# Antibody Fv design against a 4-vinyl reductase 4VR domain-containing protein

The target was a 4-vinyl reductase 4VR domain-containing protein from Candidatus Marsarchaeota group 2.

Target sequence: MLELLVREIESDDAGRASRYMKGVAKRLARELLGKRATTVGVKEAADLLNNLGFHTSYSETDGEATITSANCILRRLALKHSTQVCSGLHTWLIEELTGKGSVKLERCMAYGDEVCVHTVPFPNRVAN

Starting Fv, numbered sequentially along each chain: VH: QVQLVQSGAEVKKPGASVKLSCKASGYTFTSYTMHWVRQAPGQSLEWLGWIVPSTGGTQYSQKFQDRVTITRDTSARTSYMELSSLRSGDTAVYFCARAIKKGGRPAFDYWGKGTLVTVSS VL: DIQMTQSPDSLAVSLGERATINCKSSQSLYQEGMRKEFLAWYQQKPGQPPKVLIYWASTRYSGVPDRFSASGSGTDFTLTISSLQAADVAVYYCHQSLQPPLTFGQGTKVEIK

This is the structural model for those sequences.
Amino acid sequence: MLELLVREIESDDAGRASRYMKGVAKRLARELLGKRATTVGVKEAADLLNNLGFHTSYSETDGEATITSANCILRRLALKHSTQVCSGLHTWLIEELTGKGSVKLERCMAYGDEVCVHTVPFPNRVAN
Amino acid sequence: QVQLVQSGAEVKKPGASVKLSCKASGYTFTSYTMHWVRQAPGQSLEWLGWIVPSTGGTQYSQKFQDRVTITRDTSARTSYMELSSLRSGDTAVYFCARAIKKGGRPAFDYWGKGTLVTVSS
Amino acid sequence: DIQMTQSPDSLAVSLGERATINCKSSQSLYQEGMRKEFLAWYQQKPGQPPKVLIYWASTRYSGVPDRFSASGSGTDFTLTISSLQAADVAVYYCHQSLQPPLTFGQGTKVEIK
Repeated sequence: MLELLVREIESDDAGRASRYMKGVAKRLARELLGKRATTVGVKEAADLLNNLGFHTSYSETDGEATITSANCILRRLALKHSTQVCSGLHTWLIEELTGKGSVKLERCMAYGDEVCVHTVPFPNRVAN
Repeated sequence: QVQLVQSGAEVKKPGASVKLSCKASGYTFTSYTMHWVRQAPGQSLEWLGWIVPSTGGTQYSQKFQDRVTITRDTSARTSYMELSSLRSGDTAVYFCARAIKKGGRPAFDYWGKGTLVTVSS
Repeated sequence: DIQMTQSPDSLAVSLGERATINCKSSQSLYQEGMRKEFLAWYQQKPGQPPKVLIYWASTRYSGVPDRFSASGSGTDFTLTISSLQAADVAVYYCHQSLQPPLTFGQGTKVEIK
């Protein structure tokens, strides 16, 4: 699976590589969700990512949730081949688990950050 | 105030090794990724690698992978860069540079003054 | 490796006039997850280390004068000095940080005409 992803990323067809990464994220999310009929909240998504070894934690601020990952299981692959793998696949996995768009990568260990940080906006959340 | 103080100039023969130091002050050393970059006379800048001081994790340019080692001593707030099997093409000024504390570390905001390494027969 | 190509190699501009430096990368520098262009600009004077001017393609580093601005996306980027001053005589480098090895352009020397 990861070897096929690397071959697509190293090709000159960025559109095909992006579609393949989205497909991988969809399949991983389906497996993590198991028998659940629907997507999960951001906190539960962080717990599911923890089961893959990302060492995730969850927090909230005004209008958004934050997922912090202390271990990027894709970091070696990203640094060796393409850093788009780590940020693209990880970000889309969170989107697939939660059903949320607009997930943003704020920090990434593949660029020398200490941890990976994603933010997920809460629609209709007002300041406390 | 942020300072990066680098070790003094070195003159080496081909085949030798050099170990340069970069002592940081004025900021939390473990919070900022440190890079090593060189510049040969009259040439552009060439990236050698980085170290994440909190973990010691490194990334090297593949060109230098077999010859470069970047380390740090967190209690001394110092990063080191060792380059082995020196050749005349390694003659350059070697800089340490701190990555900006923005997500993705997109730039280097403070640089040491550089250490000249001269490799000659 | 991502190649970075600047143009021109050198540029002579009268005091108070506009200087424009172009940078082209061999691959897009847009990071989709961070939604940022991983392109920076540095100024370097003789005998000195580089100083950062711009990061994320267009964000001016703190303390950098307003006459420095930058734009661009994908593979094409521009640094502009709106009114050249004597202190701006230097070599300017673009730099990508999207993918190791991190790489720099060959530099553009800016002089007073």

All structures and effects on binding described here were computed, not measured.

## The VH loops and CDR-L3

The first variant, VH Gly104→Trp in CDR-H3, made the modelled interaction much weaker. The glycine backbone had formed a hydrogen bond with target Asp113, whereas the tryptophan variant could not be placed reliably on the target. The loop may have needed glycine's small size or unusual backbone freedom.

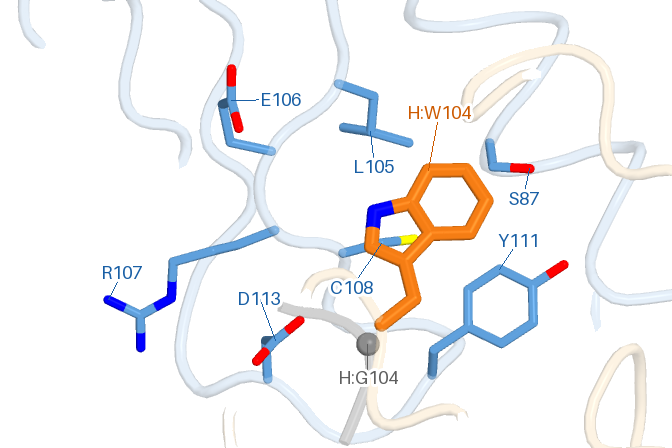
VH Gly104→Trp near target Arg107, Tyr111 and Asp113, with the old residue in gray, the new one in orange and target residues in blue. Throughout, dashed lines are the polar contacts of just the one model drawn; the discussion ignores those that don't recur across predictions.

Combining VH Ser31→Arg with VL Gln99→Thr gave a weaker modelled interaction than the starting design. In CDR-H1, serine and arginine alike only grazed target Glu114. In CDR-L3, glutamine had rested against target Ser82 and hydrogen-bonded to Thr83, but the shorter threonine scarcely reached either. That lost reach was a plausible cause, although hydrogen bonds also shifted elsewhere and neither substitution was tested alone.

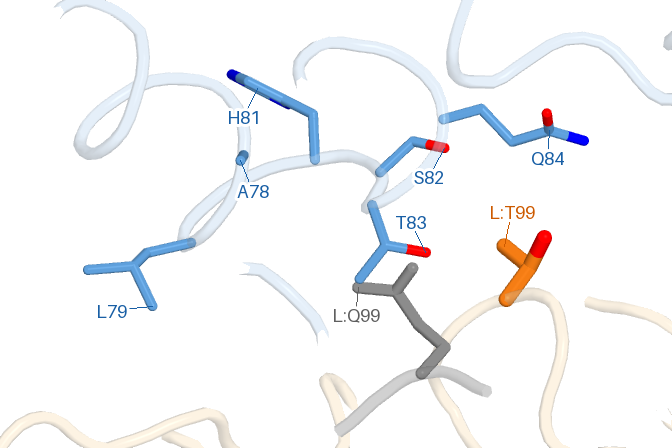
VL Gln99→Thr beside target Ser82, Thr83 and Gln84.

## CDR-L1 and the target's helix and strand

With VL Glu32→Tyr, the modelled interaction stayed about the same. Glutamate had lain against target Trp92. Tyrosine kept that contact, added target Ser18, Met21 and Gln84, and hydrogen-bonded to Gln84 through its backbone. Nearby, VL Arg35 gained a salt bridge to target Glu95, while VL Met34 left target Cys108. The added contacts brought no clear predicted benefit, and the starting design was retained.

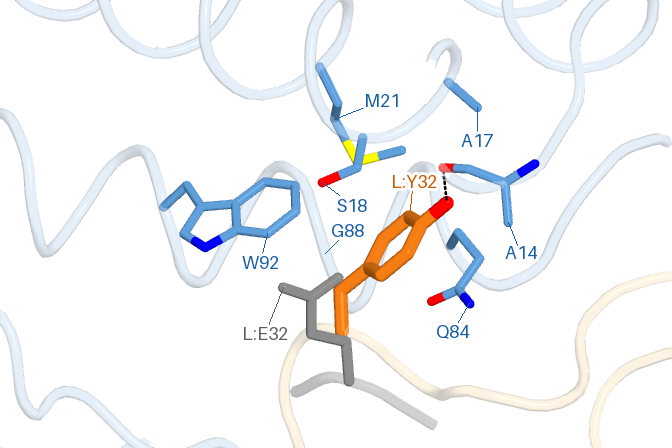
VL Glu32→Tyr among target Ser18, Met21, Gln84 and Trp92.

Combining VH Lys102→Tyr with VL Gly33→Pro strengthened the modelled interaction. The CDR-H3 lysine had only brushed target Asp113, and tyrosine found no lasting contact. Proline preserved glycine's backbone hydrogen bond to the target strand at Leu105 and set its ring against target Ser87, Thr91, Trp92 and Leu105. Its neighbour VL Glu32 gained a hydrogen bond to target Ser18 and a salt bridge to Lys22.

Filling the space between helix and strand may have helped, but the effects of the substitutions could not be separated. Both were carried forward in the best design so far.

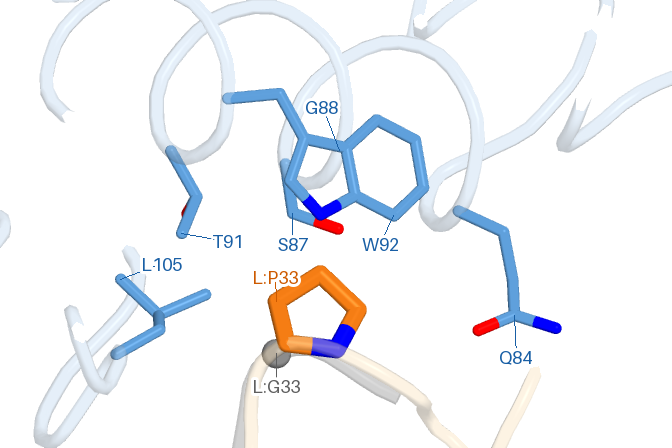
VL Gly33→Pro among target Ser87, Thr91, Trp92 and Leu105.

On this background, VL Met34→Phe weakened the modelled interaction. Methionine had packed against target Leu105, Glu106 and Tyr111, and phenylalanine touched Arg107 and Cys108 as well. The contacts alone did not explain the result, although a rigid ring may have fitted the strand less comfortably than a flexible chain.

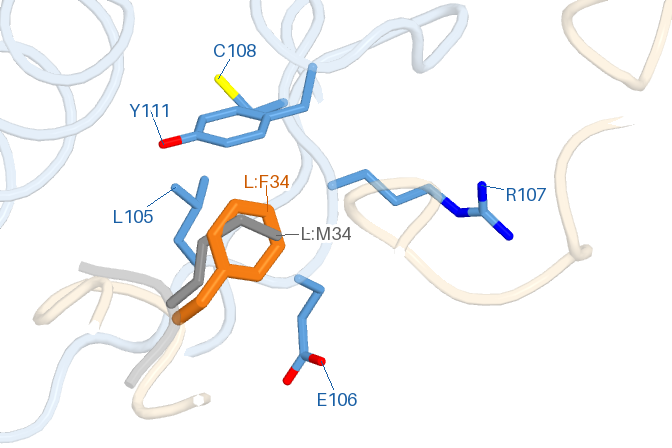
VL Met34→Phe beside target Leu105, Glu106, Arg107, Cys108 and Tyr111.

The substitution VL Pro33→Met made the modelled interaction stronger. The backbone hydrogen bond to target Leu105 survived, as did packing against Ser87, Thr91 and Leu105. Methionine gave up target Trp92 but reached Gln84 and Gly88, suggesting that a long, pliable, nonpolar side chain suited the helix surface, where glycine leaves room.

Elsewhere, VH Ser54 gained packing against target Glu114, and VL Glu32 lost its polar links to target Ser18 and Lys22, which therefore seemed dispensable. This variant became the best design so far.

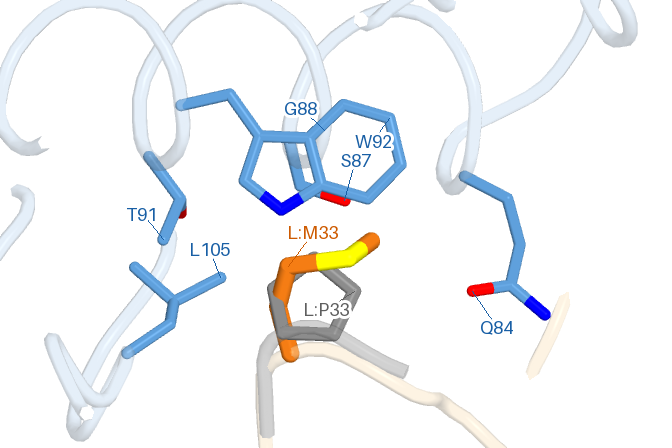
VL Pro33→Met among target Gln84, Ser87, Gly88, Thr91 and Leu105.

When VL Met34→Phe was tried again, now beside VL Met33, the modelled interaction became much weaker. The ring kept methionine's contacts with target Leu105 and Tyr111 but exchanged Glu106 for Cys108. In CDR-H3, backbone hydrogen bonds from VH Lys101 to target Arg107 and from VH Gly104 to target Asp113 disappeared. Phenylalanine was thus disfavoured on both backgrounds, and here it may have disturbed the seating of the VH loop.

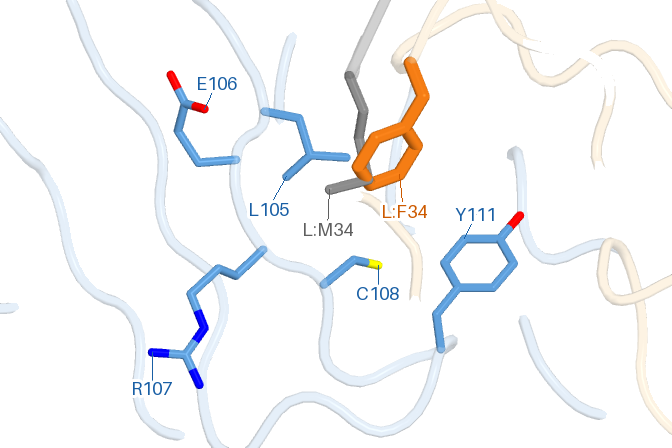
VL Met34→Phe near target Leu105, Cys108 and Tyr111.

A weaker modelled interaction followed VL Arg35→Tyr. Both side chains lay against target Lys104, so the local contacts offered little explanation. Along the loop, VL Gln31 lost its packing against target Gln84 and VL Met33 gained target Trp92, hinting at a small rearrangement.

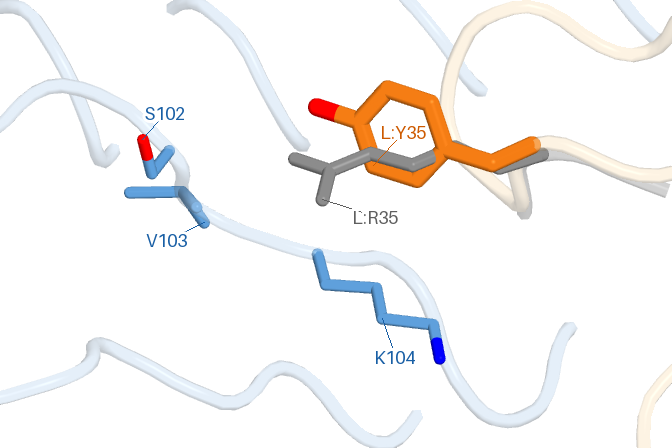
VL Arg35→Tyr beside target Ser102, Val103 and Lys104.

Together, VL Gln31→Tyr and VL Phe38→Met weakened the modelled interaction greatly. Both original residues had packed against target Tyr111, and the glutamine had also touched target Gln84 and hydrogen-bonded to Ser87 and Tyr111. No dependable bound arrangement emerged for the variant. Crowding at VL position 31 or loss of the aromatic ring at position 38 could have been responsible.

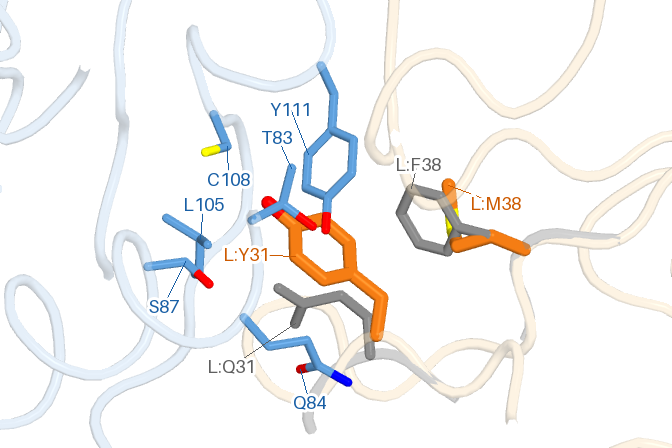
VL Gln31→Tyr and VL Phe38→Met, laid onto the earlier design's pose, near target Gln84, Ser87 and Tyr111.

The variant VL Arg35→Gly had a much weaker modelled interaction. Arginine's contact with target Lys104 vanished, and glycine made no persistent contact in its place. Since tyrosine had kept that packing at a smaller cost, a substantial side chain appeared useful here. Glycine may also have made the loop too flexible.

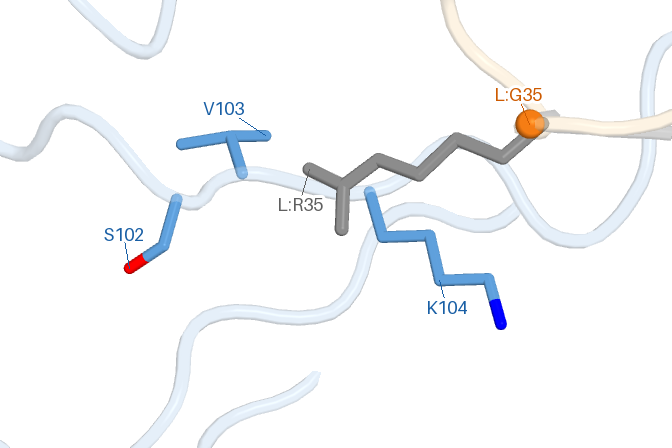
VL Arg35→Gly beside target Ser102, Val103 and Lys104.

## Around the target loop from Ala110 to Glu114

In CDR-H3, VH Gly104→Arg left the modelled interaction far weaker than that of the best design so far. Glycine's backbone had bonded to target Asp113, but with arginine the position of the Fv became uncertain. Arginine and tryptophan had fared similarly despite their different chemistry, which pointed to limited space or a backbone shape that favoured glycine.

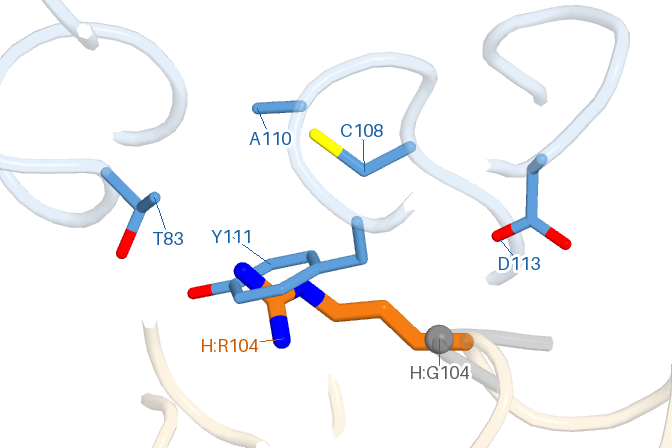
VH Gly104→Arg, laid onto the earlier design's pose, near target Cys108, Tyr111 and Asp113.

The CDR-H2 substitution VH Val52→Pro weakened the modelled interaction. Valine had sat against target Gly112, which proline hardly reached, and VH Ser54 lost its hydrogen bond and packing with target Glu114. Proline's constrained backbone may have reshaped the loop enough to displace this neighbour.

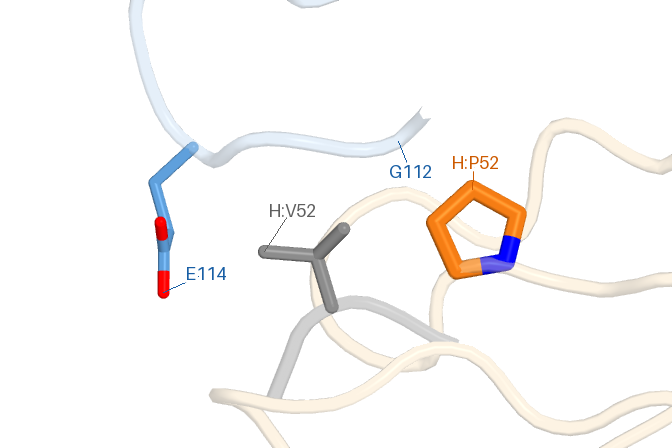
VH Val52→Pro beside target Gly112 and Glu114.

Reversing a CDR-H3 charge with VH Arg105→Asp made the modelled interaction much weaker. Arginine had formed a salt bridge with target Asp113, despite lying near the positive target Arg107. Aspartate instead put a negative charge beside Asp113, and the backbone hydrogen bond from VH Lys101 to target Arg107 was lost. Of the nearby target charges, Asp113 apparently mattered more at this position.

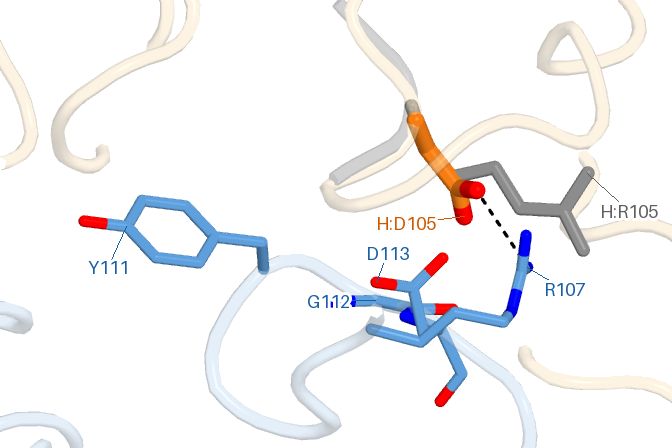
VH Arg105→Asp near target Arg107 and Asp113.

With VL Gln31→Ala in CDR-L1, the modelled interaction grew weaker. Alanine could not reproduce glutamine's hydrogen bonds to target Ser87 and Tyr111, and it only skimmed Gln84 and Tyr111. Several VH contacts also disappeared. Glutamine's length and polar amide seemed suited to linking the target's helix and loop, a reading consistent with the earlier paired variant containing tyrosine here.

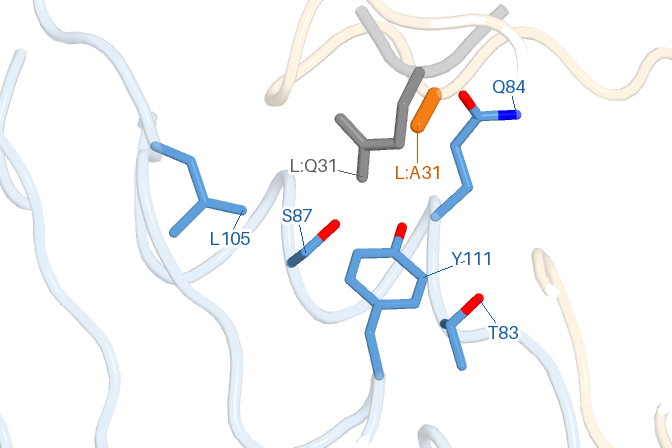
VL Gln31→Ala among target Gln84, Ser87 and Tyr111.

In CDR-H2, VH Trp50→Met weakened the modelled interaction sharply. Tryptophan had covered target Ala110, Tyr111 and Gly112, whereas methionine held no stable contact. Hydrogen bonds from VH Thr33, Lys101 and Gly104 to target Gly112, Arg107 and Asp113, respectively, were lost too. The broad indole ring probably supported the target loop in a position where those bonds could form.

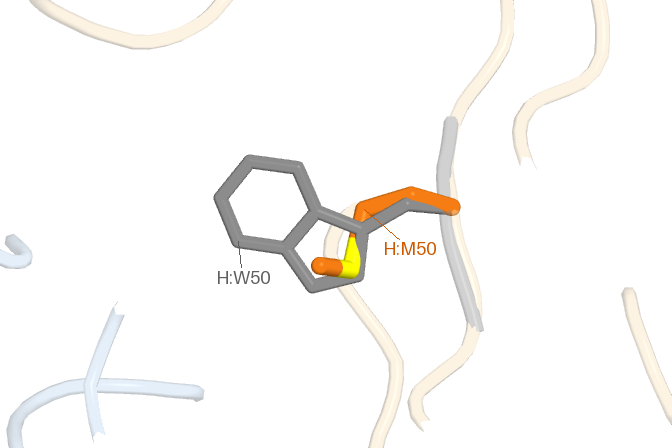
VH Trp50→Met, with the old binder laid onto the new pose and no target residue close enough to be drawn.

## The interface as a whole

The best design overall differed from the start by VH Lys102→Tyr and VL Gly33→Met, the latter reached by way of proline. Its modelled interaction was stronger than that of the starting Fv, and its interface was predicted with moderate confidence.

Final Fv: VH: QVQLVQSGAEVKKPGASVKLSCKASGYTFTSYTMHWVRQAPGQSLEWLGWIVPSTGGTQYSQKFQDRVTITRDTSARTSYMELSSLRSGDTAVYFCARAIKYGGRPAFDYWGKGTLVTVSS VL: DIQMTQSPDSLAVSLGERATINCKSSQSLYQEMMRKEFLAWYQQKPGQPPKVLIYWASTRYSGVPDRFSASGSGTDFTLTISSLQAADVAVYYCHQSLQPPLTFGQGTKVEIK

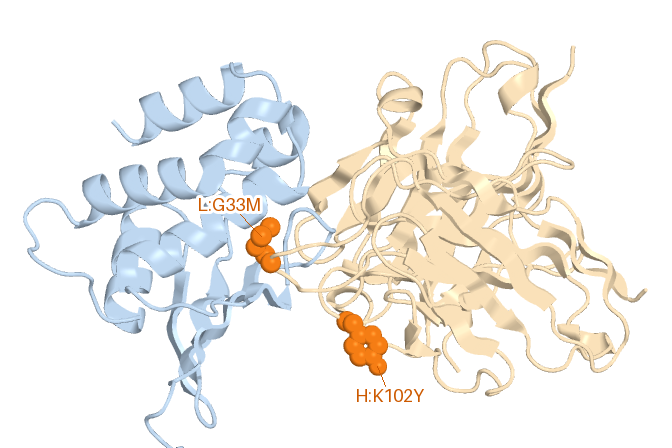
The final complex, with the target in pale blue, the Fv in pale orange and the changed side chains, VH Tyr102 and VL Met33, as orange spheres.

At the target loop around Tyr111 and Asp113, the predictions favoured a broad aromatic ring at VH position 50, valine at VH 52, glycine at VH 104 and a positive side chain at VH 105. Along the target's helix and strand, they favoured flexible, nonpolar methionines at VL 33 and 34, a hydrogen-bonding glutamine at VL 31 and a long arginine at VL 35. Support for VL Gln99, VL Phe38 and VH Tyr102 was less direct, because each position was changed only alongside another.

The predictions argued against bulky residues at VH 104, a negative charge beside target Asp113, proline at VH 52, aromatic replacements at VL 34 or 35, and trimming the side chains at VH 50, VL 31 or VL 35. Extra contacts alone did not ensure a stronger modelled interaction. The clearest predicted gain from a single substitution came from fitting methionine between the target's helix and strand while keeping the backbone hydrogen bond to target Leu105.